Side-chain replacements in a minibinder against a bacterial MIP18 family-like domain-containing protein

Target sequence: MEEKPGSNRPIWLSETTHPELSTELKTKLSEIVDPEIGFNIIQLGLVRNVTLDDERAIIKMILTTPFCPYGPSMLEETRVKAEEALGRPTSIDFGVDPWDFSMVEEGLMDDWGLY

Starting binder sequence: SAADILRHQEITLKNARRFVRIGRRIARKFPDLRGDLREIQRLRRQIIRAFNAGDAARVFELDRRIRRVFFGLLRKARAQ

Modelled complex:
Amino acid sequence: MEEKPGSNRPIWLSETTHPELSTELKTKLSEIVDPEIGFNIIQLGLVRNVTLDDERAIIKMILTTPFCPYGPSMLEETRVKAEEALGRPTSIDFGVDPWDFSMVEEGLMDDWGLY
Amino acid sequence: SAADILRHQEITLKNARRFVRIGRRIARKFPDLRGDLREIQRLRRQIIRAFNAGDAARVFELDRRIRRVFFGLLRKARAQ
Repeated sequence: MEEKPGSNRPIWLSETTHPELSTELKTKLSEIVDPEIGFNIIQLGLVRNVTLDDERAIIKMILTTPFCPYGPSMLEETRVKAEEALGRPTSIDFGVDPWDFSMVEEGLMDDWGLY
Repeated sequence: SAADILRHQEITLKNARRFVRIGRRIARKFPDLRGDLREIQRLRRQIIRAFNAGDAARVFELDRRIRRVFFGLLRKARAQ
């Protein structure tokens, strides 16, 4: 049986340490859509972790494929929008782990009538 | 690395199988999407052939195509 969508949804450290900023960040990053897939990077589970303190933030992010021609622009747009939302210098820690369907936002596949 | 390339290809194969399975359930519910399902099935067969031929670049190109069709099918189903 293949993994269900949402079984590997990212849980950010910042959701514990800075819950209100994490909500604001999710809203802001939801504006960034993968142009080949048509869903945003939060729905696809591409933002794997967020850590921050008073001085800076680090966003661990992957892509649905490492060979996507839109990858560099999506990473930079994420960095810029995150800096705006968090009010502090932000960097992207680009991960090489392959994207999997279990990473999709919980409930998204349910809305499509699949469960 | 060569191990990473193989791992990515294996995940592509796993996902293509899942796309067909999910697409079948959607096409039963929304028969107008059967054309998209057939394209997903065609692309999966091409992925399998490219993998067996050792053509990793072709596998990754087909991965982009099948994802585009599959998520397009999901968007159409959501709009129903």

The 80-residue binder faces the target with its first and third helices. The site consists mostly of target loops, where nonpolar residues such as Ile37, Phe39, Trp99, Phe101 and Met109 lie among acidic ones such as Glu2 and Glu36. Every structure and binding effect described here is predicted by computation, not measured.

Each candidate is made from and compared with the incumbent, the best design so far, which is initially the starting binder. Replacements are all in the binder and carry forward only when a candidate becomes the incumbent.

Ile22 to Phe in helix 1, with Arg64 to Lys in helix 3, is predicted to be neutral. Phe22 keeps the contact with target Phe101 and adds Pro5, while Lys64 gives up the salt bridge to target Glu36 and the contact with Pro69. A gain may offset a loss, but the pair does not separate them.

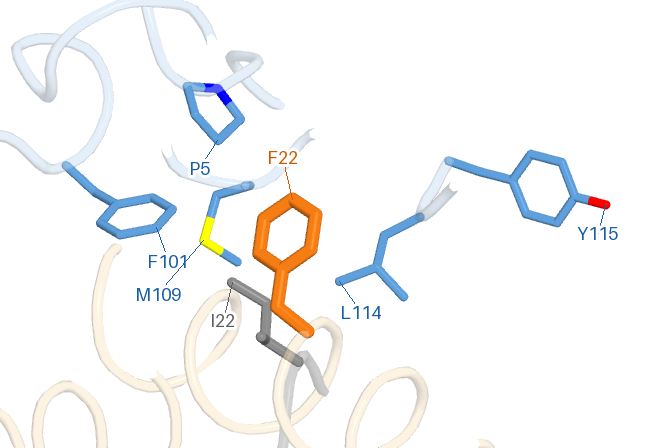
Ile22 to Phe, with the old side chain gray, the new one orange and target residues, including Pro5 and Phe101, blue. Only one of the repeated predictions is pictured each time, with dashes for its possible hydrogen bonds; a bond that most other predictions lack is treated as absent in the text.

Arg64 to Trp is predicted to be deleterious. No reliable bound arrangement emerges, so the new contacts are unknown. A bulky, uncharged ring is plausibly a poor substitute for a flexible cation beside target Glu36.

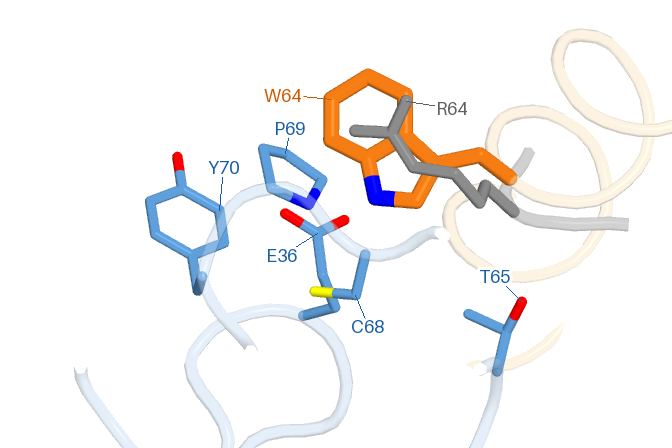
Arg64 to Trp, with target Glu36, Thr65 and Pro69.

For Arg75 to Leu in helix 3, the prediction is neutral. Leucine stays against target Phe39 but loses the contact with Gly38 and the hydrogen bond to the Ile37 backbone, which suggests that both are dispensable.

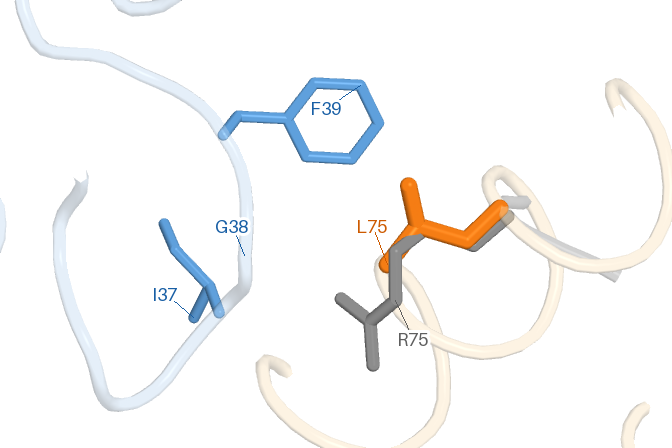
Arg75 to Leu beside target Ile37, Gly38 and Phe39.

Asp63 to Asn, also in helix 3, is expected to make little difference. The aspartate only grazes target Thr65 and the asparagine has no lasting partner, consistent with a position at the margin of the interface.

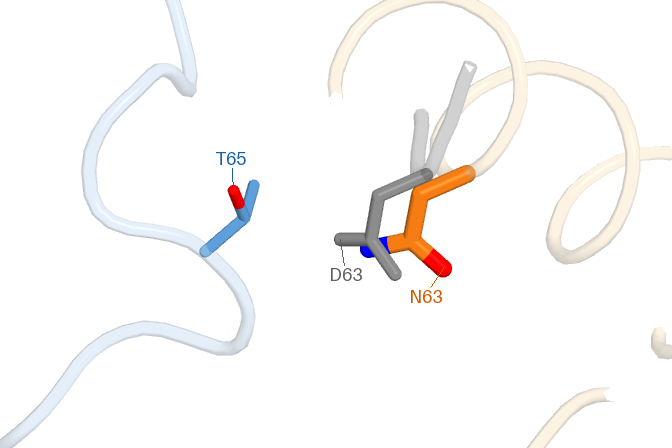
Asp63 to Asn near target Thr65.

Ile22 to Glu is predicted to be beneficial, and this candidate becomes the incumbent. Glutamate still rests against target Phe101, but also reaches Met109 and hydrogen-bonds to Tyr115. Its methylene groups probably preserve the nonpolar contact while its carboxylate supplies an acceptor that neither isoleucine nor phenylalanine offers.

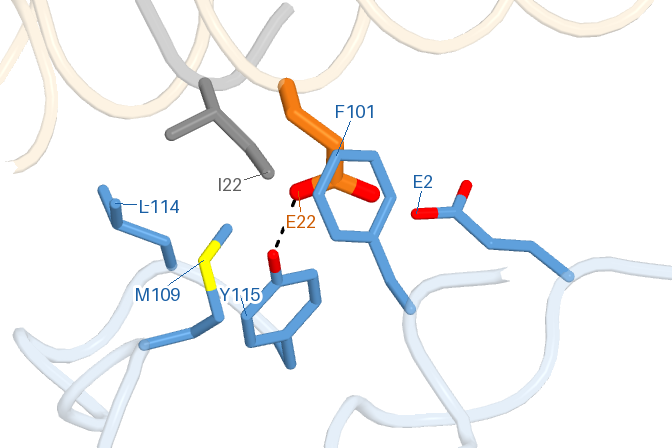
Ile22 to Glu among target Phe101, Met109 and Tyr115.

A deleterious effect is predicted for Arg64 to His. Histidine hydrogen-bonds to target Glu36, but the salt bridge and the Pro69 contact disappear, as does the bond from binder Glu22 to target Tyr115. Together with the lysine and tryptophan variants, this suggests that position 64 prefers a long, positively charged chain to a ring.

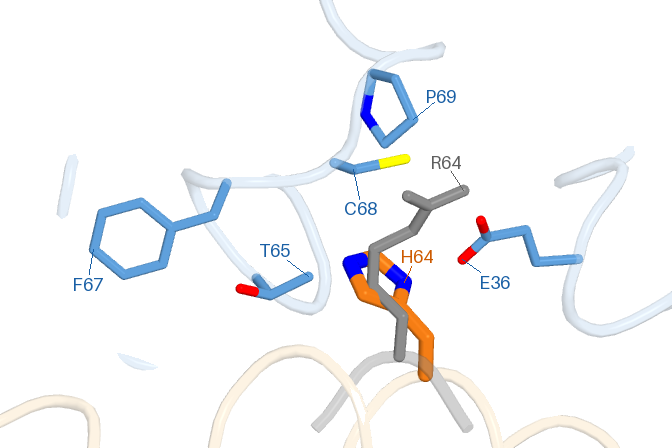
Arg64 to His near target Glu36 and Pro69.

Arg78 to Lys, near the end of helix 3, is predicted to be neutral. Both side chains touch target Phe39 and Leu108 and hydrogen-bond to the latter's backbone. Lysine adds a contact with target Trp112 and a salt bridge to Asp111, yet these bring no evident advantage.

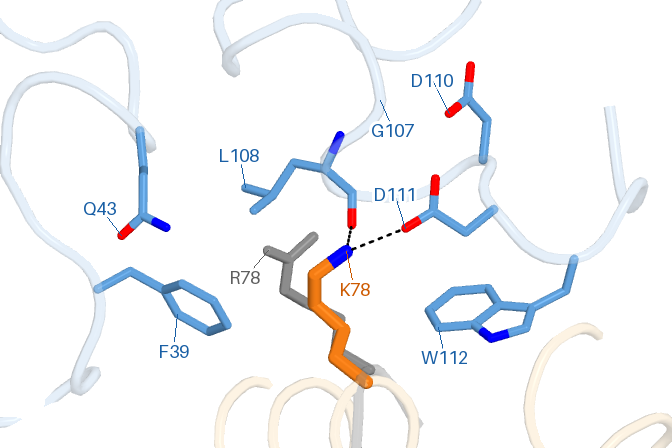
Arg78 to Lys with target Phe39, Leu108, Asp111 and Trp112.

Arg75 to Trp comes out as deleterious in the prediction. The hydrogen bond to the target Ile37 backbone and the Phe39 contact survive, but binder Phe71 loses target Leu44 and binder Lys29 loses target Trp112. Since leucine is tolerated here, the larger ring may disturb how the binder sits.

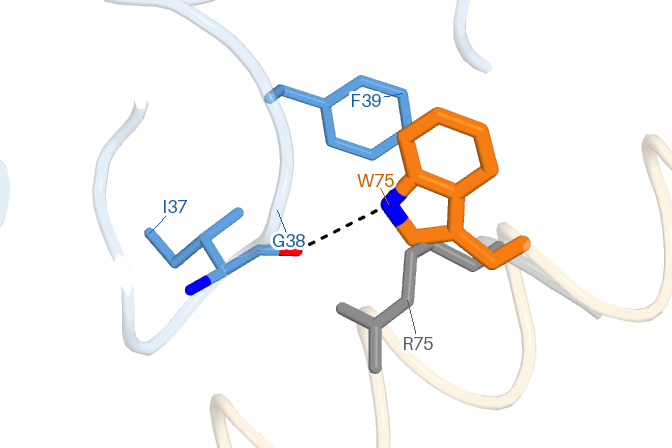
Arg75 to Trp beside target Ile37, Gly38 and Phe39.

Ile11 to Gln in helix 1 is predicted to be beneficial and is carried forward. Either residue lies against target Pro98, and the gains appear nearby: binder Arg7 forms a salt bridge with target Asp97, while binder His8 and Asn15 hydrogen-bond to the target backbone at Val96 and Trp99, respectively. A polar, less crowded side chain may let the helix settle along this loop.

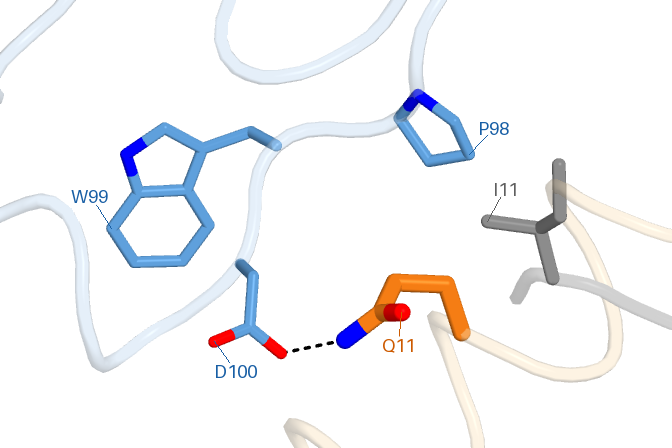
Ile11 to Gln facing target Pro98, Trp99 and Asp100.

With Arg67 to Leu in helix 3, the predicted effect is beneficial, giving a new incumbent. Leucine forfeits a hydrogen bond to the target Thr64 backbone but remains against Thr64 and Trp99, and binder Phe71 gains target Met109. A compact hydrocarbon probably suits this spot better than a charge that is costly to shield from water.

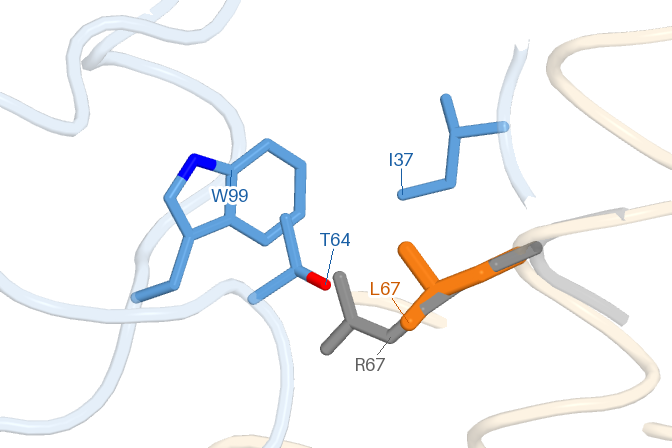
Arg67 to Leu among target Ile37, Thr64 and Trp99.

Arg25 to Leu in helix 1 and Arg68 to Lys in helix 3 are together predicted to be neutral. Leu25 meets target Leu114 more fully than arginine does, whereas Lys68 loses a salt bridge to target Glu36. The effects may be small or may cancel.

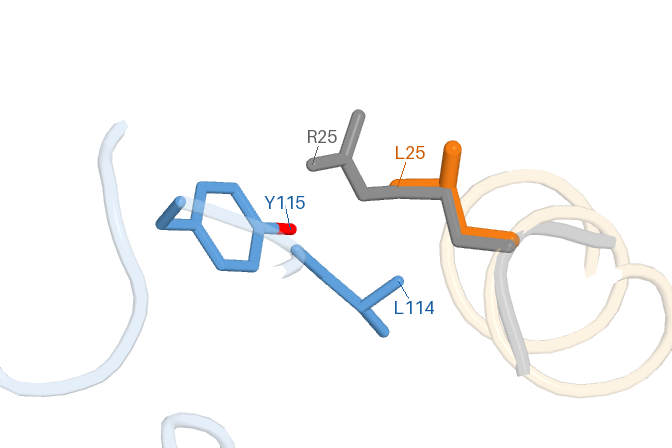
Arg25 to Leu near target Leu114 and Tyr115.

Phe60 to Ala with Phe71 to Ala, both in helix 3, is predicted to be strongly deleterious. Ala60 still touches target Phe67. Binder Phe71, however, spans target Ile37, Phe39, Leu44, Trp99 and Met109, of which alanine reaches only Ile37. Emptying this hydrophobic pocket is the likelier cause, although neither replacement is tested alone.

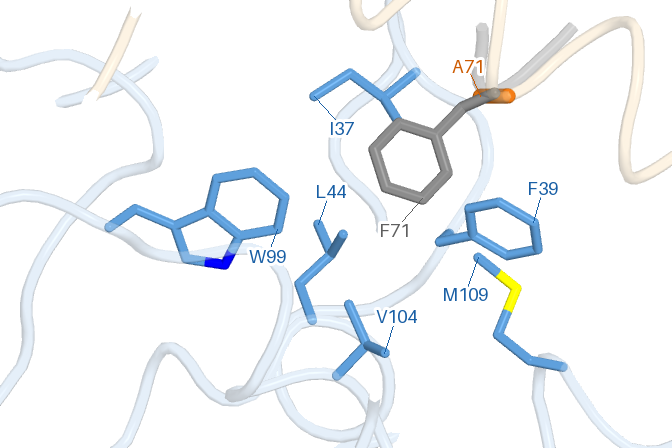
Phe71 to Ala among target Ile37, Phe39, Leu44, Trp99 and Met109.

Asp4 to Leu in helix 1, combined with Leu74 to Val in helix 3, is predicted to be beneficial, and both enter the incumbent. Leu4 meets target Val96, where aspartate has no stable contact. Val74 keeps target Phe39 and Met109 but releases Leu108, and binder Phe71 gains target Val104. The added nonpolar contact, a better fit around Phe71, or both could be responsible.

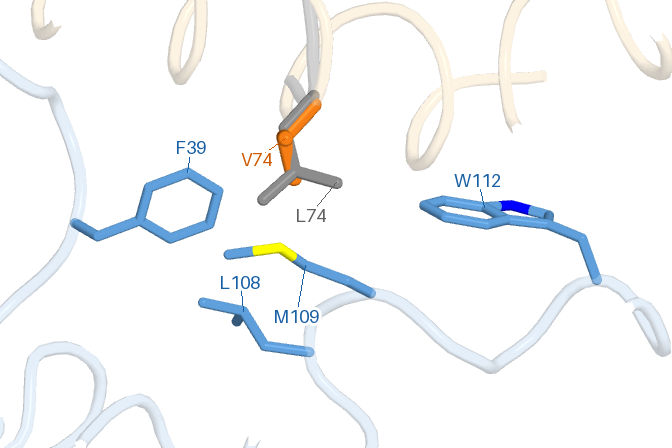
Leu74 to Val with target Phe39, Leu108 and Met109.

The prediction for Arg18 to Tyr in helix 1, paired with Arg78 to Val, is deleterious. Tyr18 hydrogen-bonds to target Tyr115 but loses the salt bridge to Glu2 and the bond to the Glu3 backbone. Val78 retains only target Trp112, losing Phe39, the Leu108 backbone bond and the Asp111 salt bridge. Removing both cations from an acidic surface may explain the cost.

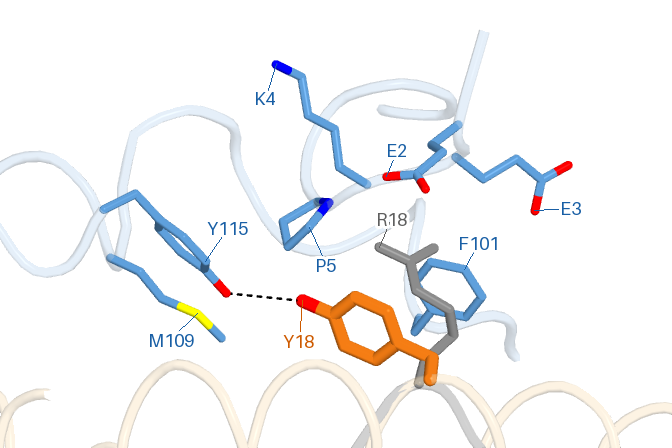
Arg18 to Tyr near target Glu2, Glu3, Phe101 and Tyr115.

Arg17 to Asn in helix 1 is predicted to be neutral. Its salt bridge to target Glu2 vanishes with nothing in its place, perhaps harmlessly because binder Arg18 and Arg21 also pair with that glutamate.

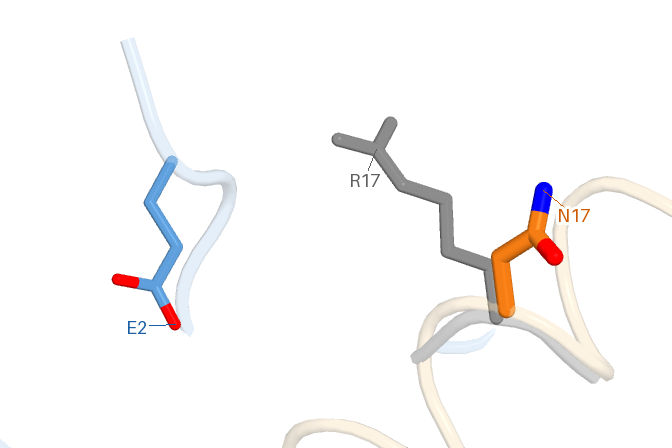
Arg17 to Asn near target Glu2.

Arg7 to Leu plus Arg18 to Ala, both in helix 1, has a neutral predicted effect. Leu7 trades a salt bridge with target Asp97 for contact with Pro98, and Ala18 keeps target Phe101 while losing Glu2 and Glu3. Arg18 thus appears dispensable, so the cost of the tyrosine and valine pair may stem from position 78 or from the tyrosine itself.

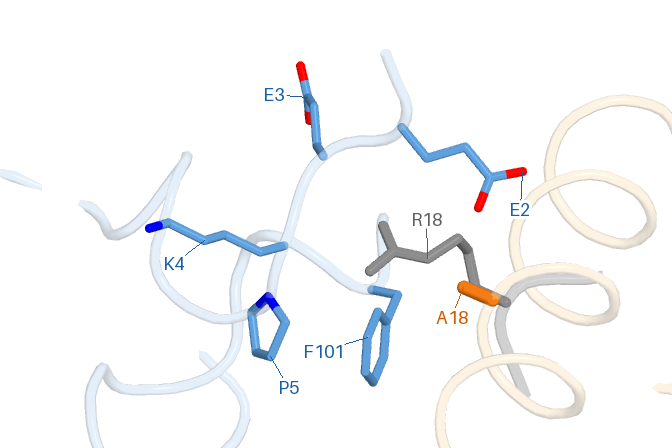
Arg18 to Ala near target Glu2, Glu3 and Phe101.

Phe70 to Tyr in helix 3 is predicted to be deleterious. Both rings lie against target Phe101 and Met109, although binder Gln11 loses target Trp99. The local contacts do not explain the result; the added hydroxyl may be poorly accommodated in nonpolar surroundings.

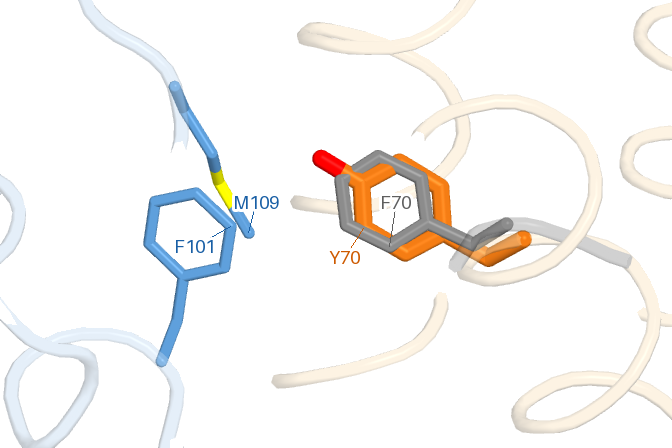
Phe70 to Tyr beside target Phe101 and Met109.

For Arg25 to Ala, the predicted effect is neutral. Alanine still touches target Leu114, though binder Phe71 loses target Met109. As the leucine variant also suggests, position 25 seems not to need a charge.

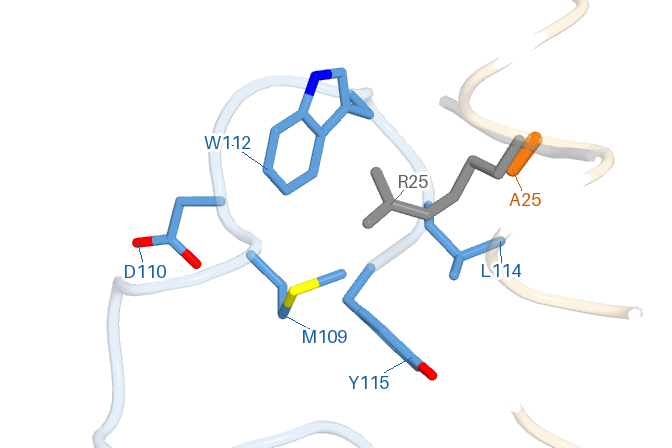
Arg25 to Ala near target Trp112, Leu114 and Tyr115.

The best design overall carries Asp4 to Leu, Ile11 to Gln, Ile22 to Glu, Arg67 to Leu and Leu74 to Val. It is predicted to be far better than the starting binder, and its interface is modelled with confidence.

Final binder sequence: SAALILRHQEQTLKNARRFVREGRRIARKFPDLRGDLREIQRLRRQIIRAFNAGDAARVFELDRRILRVFFGLVRKARAQ

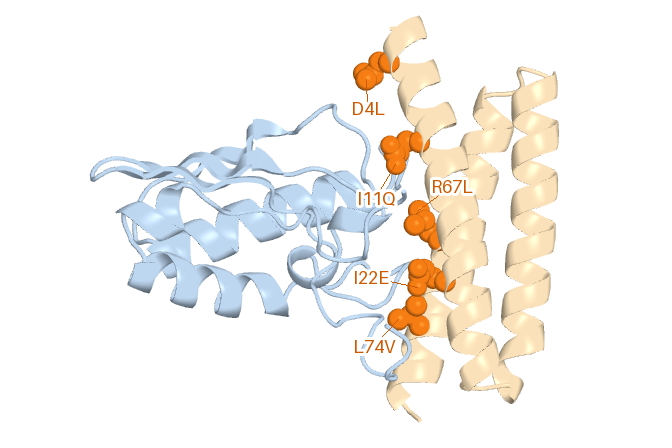
The final complex, with the target pale blue, the binder pale orange and side chains that differ from the start as orange spheres.

Against this target, the predictions favor a nonpolar center on binder helix 3. Phe71 fills the pocket lined by target Ile37, Phe39, Leu44 and Trp99, supported by binder Phe60, Leu67, Phe70 and Val74. On helix 1 they favor glutamine at 11 beside the target's Pro98 loop and glutamate at 22 within reach of target Tyr115. Leucine at 4 is favored too, though only shown jointly with valine at 74.

Around that center, the predictions favor flexible cations at binder position 64, facing target Glu36, and probably at 78, near target Asp111. Binder positions 17, 25 and 63 tolerate the replacements tried. The changes to avoid are tryptophan or histidine at 64, tryptophan at 75, tyrosine at 70, tyrosine at 18 combined with valine at 78 and, above all, cutting both Phe60 and Phe71 back to alanine.